Nanobody mutations against an inhibitor I9 domain-containing protein

The starting design was a 120-residue nanobody (VHH) modelled against an inhibitor I9 domain-containing protein from Agaricaceae. All structures and binding changes here were computed, and none was measured. Numbering is sequential along each chain and follows no antibody scheme.

Target: MLNRYIVVFKETASEGQIEQYIDRLIAEGGKIHANYDALFKGFSAFVPDSLVQLFAQDDLIDYIEADGVVTIQS

Starting design: QVQLQESGGGLVQAGGSLRLSCAASGSIDGVIAMGWYRQAPGKEREFVAGITRVGGTRYADSVKGRFTISRDNDTVYLQMNSLKPEDTAVYYCAAARLSGGGDPPLDLYWGQGTQVTVSS

Folding the sequences together gives this model.
Amino acid sequence: MLNRYIVVFKETASEGQIEQYIDRLIAEGGKIHANYDALFKGFSAFVPDSLVQLFAQDDLIDYIEADGVVTIQS
Amino acid sequence: QVQLQESGGGLVQAGGSLRLSCAASGSIDGVIAMGWYRQAPGKEREFVAGITRVGGTRYADSVKGRFTISRDNDTVYLQMNSLKPEDTAVYYCAAARLSGGGDPPLDLYWGQGTQVTVSS
């Protein structure tokens, strides 16, 4: 039921804001797969479908895209 | 596979400018970010600038205000102004591409590098 996404933050997002985002994701049943802090700030994560639209509309998010058909059975 | 070809390096006096180009080819669908790293002799490769698929930009502190990254289709440019001798390095183009469900989720690709030498 969870699909994998690449979530890219705007440069203006602080480390603390990103950590709060991760905490919210986990609280809603998501799971972080990998963190990135070079070419872009972001993470790869399994994101519940219910959160994807909220993330896509968030002012801190630059870009979100599905990472293939990878899923976790819930 | 993604192939990256850098160009535009060379010798320039301090205070001068250069513009680097990186043309991407191959399986470039799924490339979510491209950018530049540099490596001076005896030092580790360090991040310089990045640009996302939607145009978001990011810079190392040491180059903010002097370097500008931009993109035109599959080519990424680095405009380097007010160059300093400490900017001397081999500049590498890099691309992050979705692995299509693999682990790790992103594959990194590198160009061959282009030399930038800033003389005092």

The nanobody sat against the target's strands and an adjoining loop. Its framework residues Y37 and F47 covered target L39, while I32 in CDR1 touched target F40 and Y63. CDR2 made polar contacts with target E11, D37, D62 and E65, and CDR3 lay over target R4, I6, H33 and Y36. Each candidate was built on the baseline, the best design up to that point. All mutations were in the binder.

Candidate 1. I32Y+A96G+G102S+L106Q was predicted to weaken binding and was dropped. The model could not place it reliably. Binder I32 and L106 had both packed against target F40, so a bulkier ring and a polar amide may have disturbed that hydrophobic patch, although no mutation was isolated.

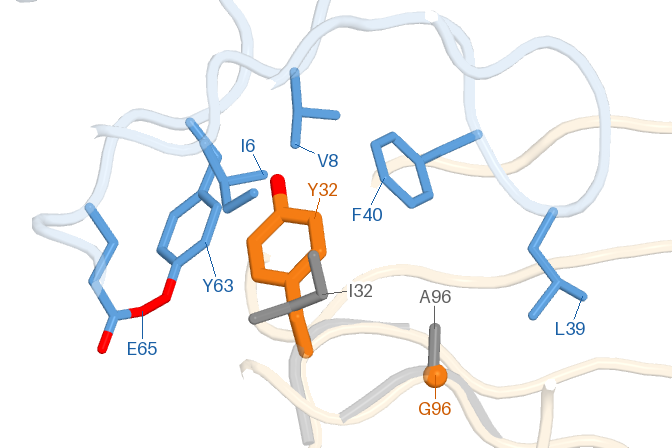
I32Y and A96G overlaid on the baseline pose near target L39, F40 and Y63, with old side chains gray, new ones orange and target residues blue. In every panel, a dashed line is a polar contact in that particular model; the description keeps to bonds found in a majority of the models.

Candidate 2. P105T ranked lower and was not kept. The CDR3 proline had rested against target R4, H33 and S44, whereas the threonine variant had no dependable pose. Proline's ring probably supplied both packing surface and a restraint on the loop.

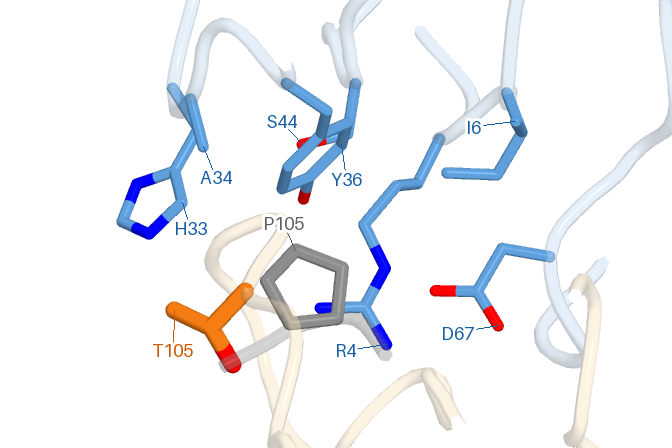
P105T beside target R4, H33 and S44.

Candidate 3. T57I was predicted to be neutral, leaving the baseline unchanged. Both side chains only grazed target E11, so extra hydrophobic surface at this CDR2 position apparently had little to cover.

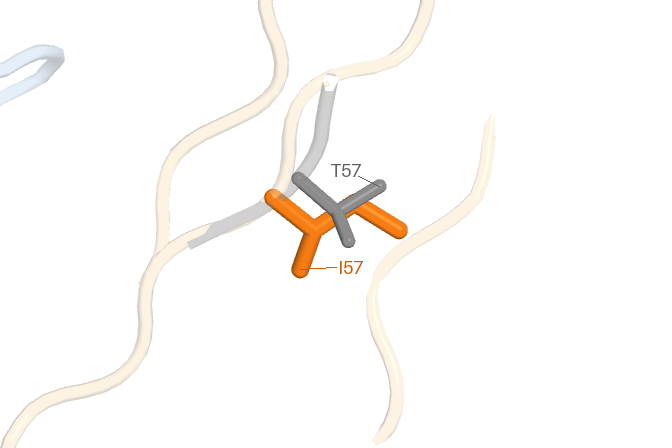
T57I, with no target residue close enough to draw.

Candidate 4. T52N was predicted to strengthen binding and became the baseline. Asparagine preserved this CDR2 position's hydrogen bond to target D62 and added packing against target V8 and Y63. Its longer reach plausibly filled the site better. Binder A33 also gained contact with target F40, although binder R58 now lay near the like-charged target K41.

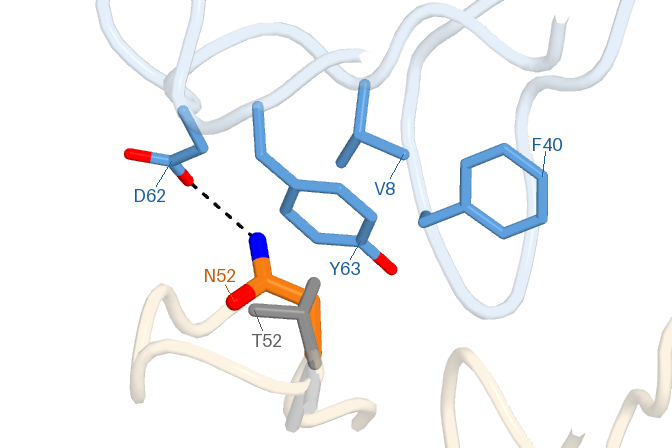
T52N among target V8, F40, D62 and Y63.

Candidate 5. G35Y+G50M ranked far lower and was discarded. The glycines, in CDR1 and CDR2, had lightly touched target L39, and replacing them left no reliable pose. Large side chains may have filled the space that this leucine needed.

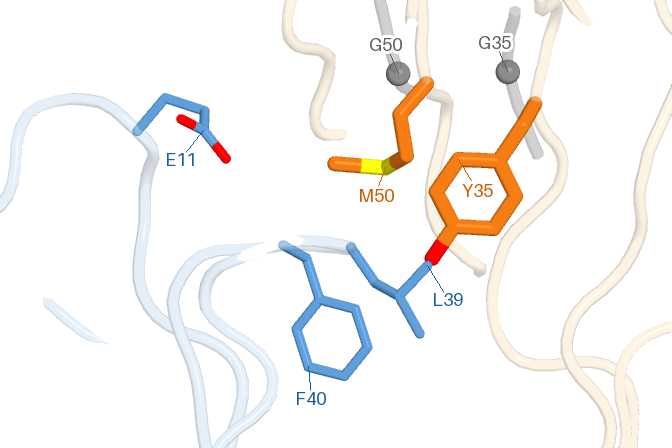
G35Y and G50M near target L39 and F40.

Candidate 6. A33Y was expected to be a much weaker binder and was set aside. The CDR1 alanine had fitted against target L39 and F40. With tyrosine the model found no convincing arrangement, suggesting too little room for a ring.

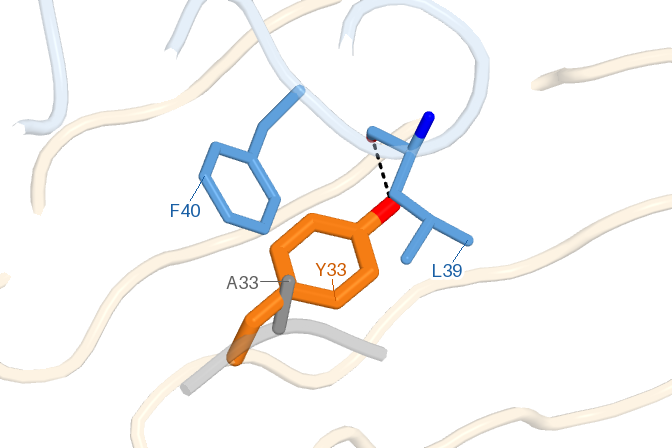
A33Y beside target L39 and F40.

Candidate 7. R53K+R58K+L98H+G102P ranked higher, and all four mutations were carried forward. In CDR2, K53 retained the salt bridge to target E65. K58 kept the one to target D37 but lost arginine's bridge to E11 and its hydrogen bond to the D37 backbone. In CDR3, H98 still packed against target I6 and D67 and added a hydrogen bond to E65. P102 kept the backbone hydrogen bond to target R4, and binder G101 gained one. A polar partner for E65 and a stiffer loop could each have helped, but their effects were not separated.

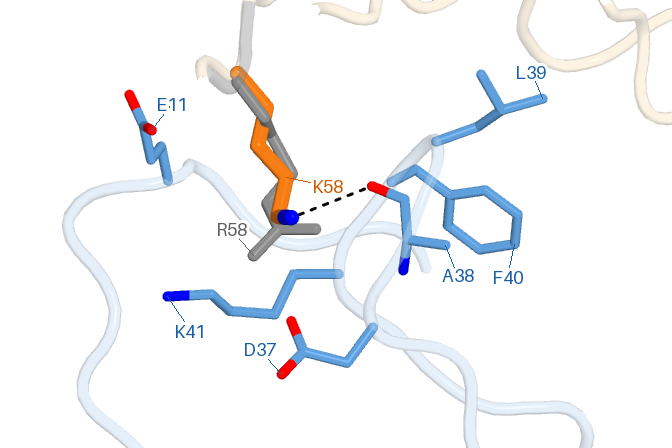
R58K near target E11, D37, F40 and K41.

Candidate 8. Y59E+A94Y+D103L+P105E was predicted to be strongly deleterious and was dropped. No trustworthy pose emerged. The set removed the side chain of binder D103, which had hydrogen-bonded to target H33, replaced the CDR3 proline at 105, and added bulk near target L39 and an acid near target E11. Any of these might have contributed.

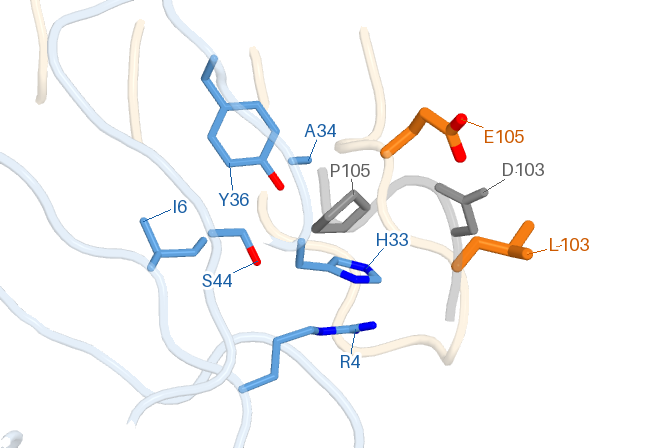
P105E and D103L near target R4, H33 and S44.

Candidate 9. Y59F+L108E was predicted to be beneficial and became the baseline. Position 59 in CDR2 hydrogen-bonded to target E11 through its backbone, so the bond survived loss of the hydroxyl. In CDR3, E108 gave up leucine's marginal contact with target L39, while P105 gained packing on target A34. These small shifts did not clearly explain the gain.

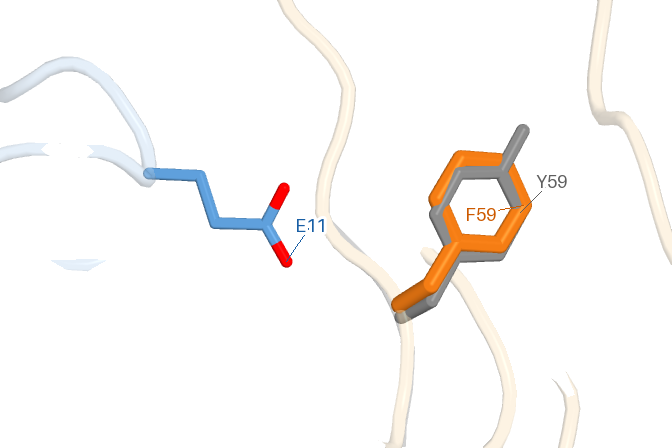
Y59F beside target E11.

Candidate 10. D29S ranked about level with the baseline and was not adopted. Neither residue at this CDR1 position made a lasting contact with the target, consistent with the charge mattering little.

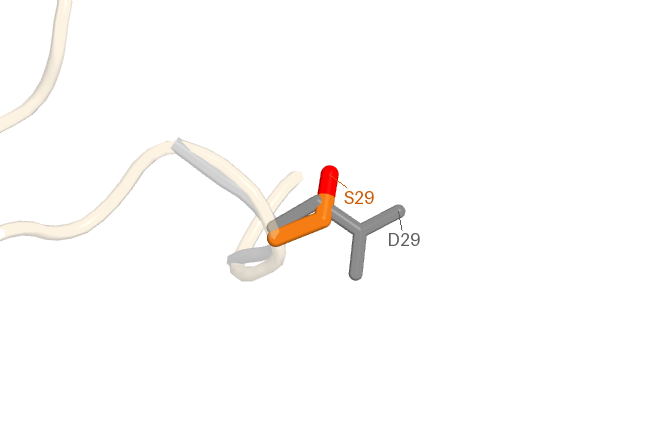
D29S, with no target residue within drawing range.

Candidate 11. P105D was predicted to weaken binding sharply and was rejected. Aspartate held none of proline's contacts with target R4, H33, A34 and S44. Binder P104 picked up contacts with target H33 and Y36, but binder D103 lost its hydrogen bond to H33, and binder L106 and K58 lost packing on target I6 and K41, respectively. As with threonine, the result suggested that CDR3 relied on proline for its fit.

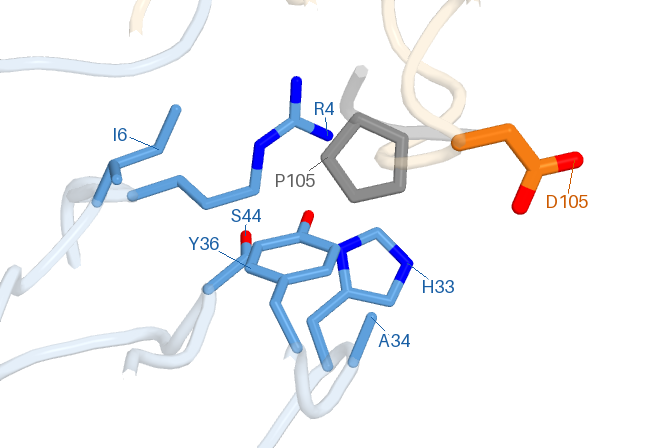
P105D near target R4, H33, A34 and S44.

Candidate 12. I32L+G35Y+H98Y+L106V ranked far below the baseline and was not kept. The complex could not be modelled with confidence. The mutations reshaped the side chains over target F40, replaced the histidine bonded to target E65, and again put a ring near target L39, so the cause could not be assigned.

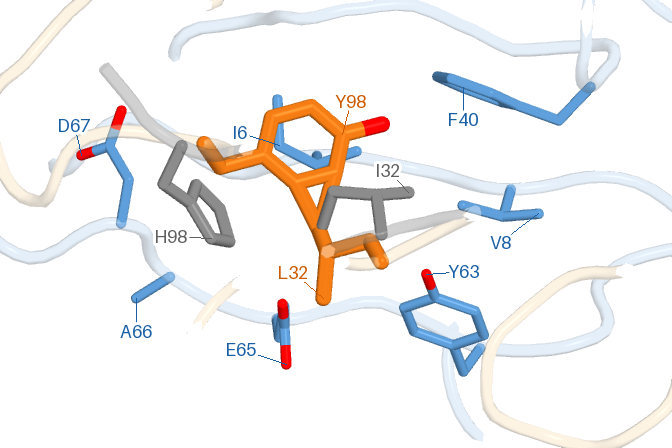
H98Y and I32L overlaid on the baseline pose near target I6, F40, Y63 and E65.

Candidate 13. N52D+F59W was expected to be a far weaker binder and was discarded. Binder D52 still touched target V8 but lost the packing on Y63 and the hydrogen bond to D62, whose negative charge it now faced. W59 kept the backbone bond to target E11, but binder K64 lost its salt bridge there. Binder H98 gained a hydrogen bond to target D67. Repulsion at position 52 was a plausible cause, though tryptophan may have contributed.

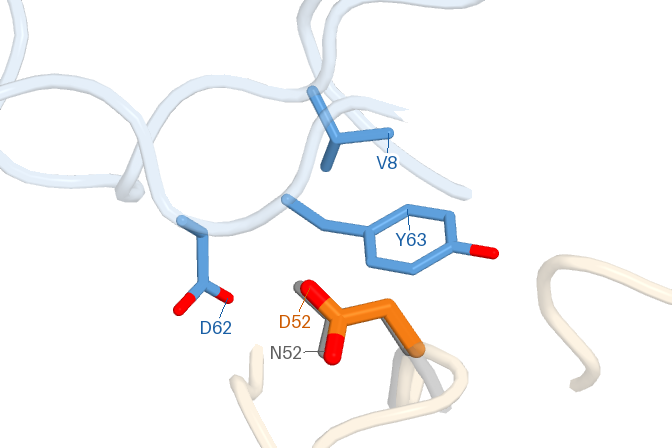
N52D beside target V8, D62 and Y63.

Candidate 14. L106F ranked lower, so leucine stayed. The CDR3 phenylalanine kept contact with target I6, Y36 and F40 and also reached S44, and binder A33, A96 and H98 gained contacts. However, binder I32 lost its backbone hydrogen bond to target Y63, and binder P105 lost its packing on target R4. The larger ring seemed to fit at the cost of shifting the surrounding interface.

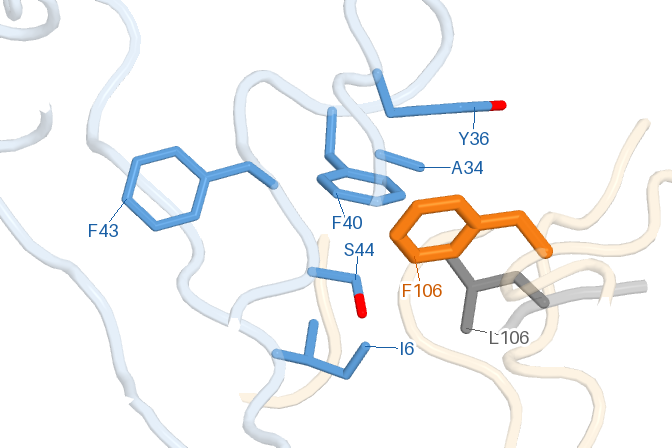
L106F among target I6, Y36, F40 and S44.

Candidate 15. G35Y alone was predicted to be strongly deleterious and was dropped. Glycine's light contact with target L39 gave way to a complex with no reliable pose, probably through crowding. This mutation could by itself have accounted for the outcomes of candidates 5 and 12.

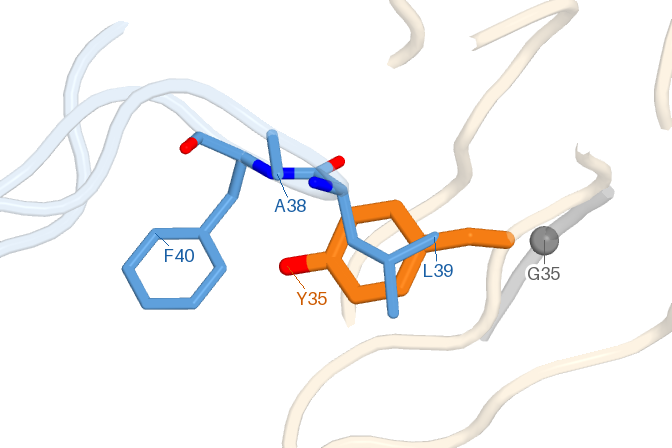
G35Y overlaid on the baseline pose near target A38, L39 and F40.

Candidate 16. G35A+N52Y+K58R+P105D ranked much lower and was set aside. The model could not settle on a pose. P105D had already been costly alone, and N52Y removed the amide bonded to target D62. Little could therefore be inferred about alanine near target L39 or the return to arginine near target D37.

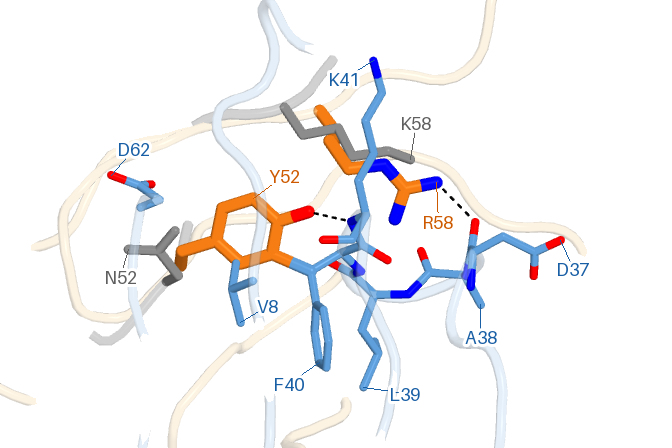
K58R and N52Y near target V8, D37, F40 and D62.

Candidate 17. I32P+L106V was predicted to weaken binding greatly and was not adopted. Its placement was uncertain. Proline has no backbone NH and might have disrupted position 32's hydrogen bond to target Y63, while the shorter valine might have left a gap against target I6, Y36 and F40.

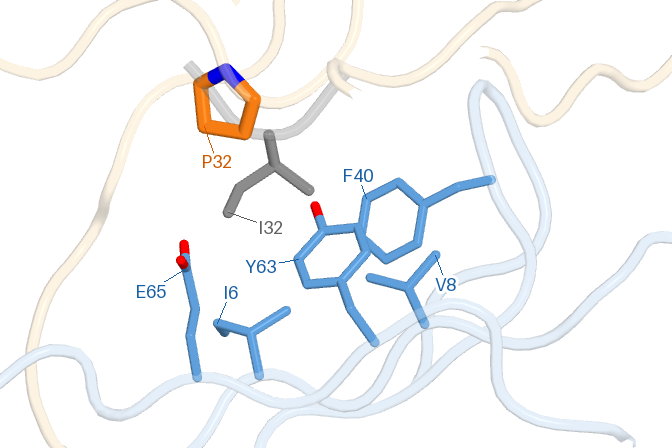
I32P overlaid on the baseline pose near target F40 and Y63.

The best design was candidate 9, carrying T52N+R53K+R58K+Y59F+L98H+G102P+L108E. It ranked far higher than the start, and its predicted interface was moderately confident.

Final design: QVQLQESGGGLVQAGGSLRLSCAASGSIDGVIAMGWYRQAPGKEREFVAGINKVGGTKFADSVKGRFTISRDNDTVYLQMNSLKPEDTAVYYCAAARHSGGPDPPLDEYWGQGTQVTVSS

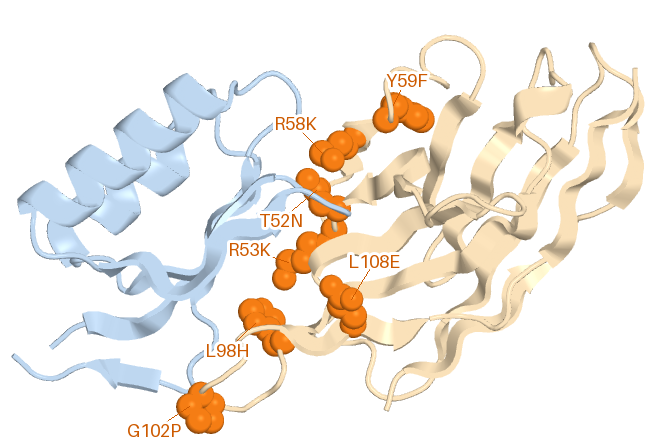
The final complex, with the target pale blue, the binder pale orange and the side chains that differ from the start as orange spheres.

The predictions favored a close hydrophobic fit around target L39 and F40, with binder I32, Y37 and F47 providing packing and A33 and G35 staying small. In CDR3, they favored proline at 105 against target R4 and H33, and leucine at 106 over target I6, Y36 and F40. At the polar edge, they favored a neutral hydrogen-bonding asparagine at binder 52 beside target D62. The best design also paired binder K53, K58 and K64 with target E65, D37 and E11, and binder H98 with target E65, although these contributions were not isolated. The predictions argued against tyrosine at binder 33 or 35, phenylalanine at 106, replacing P105 and, less certainly, placing a negative charge beside target D62.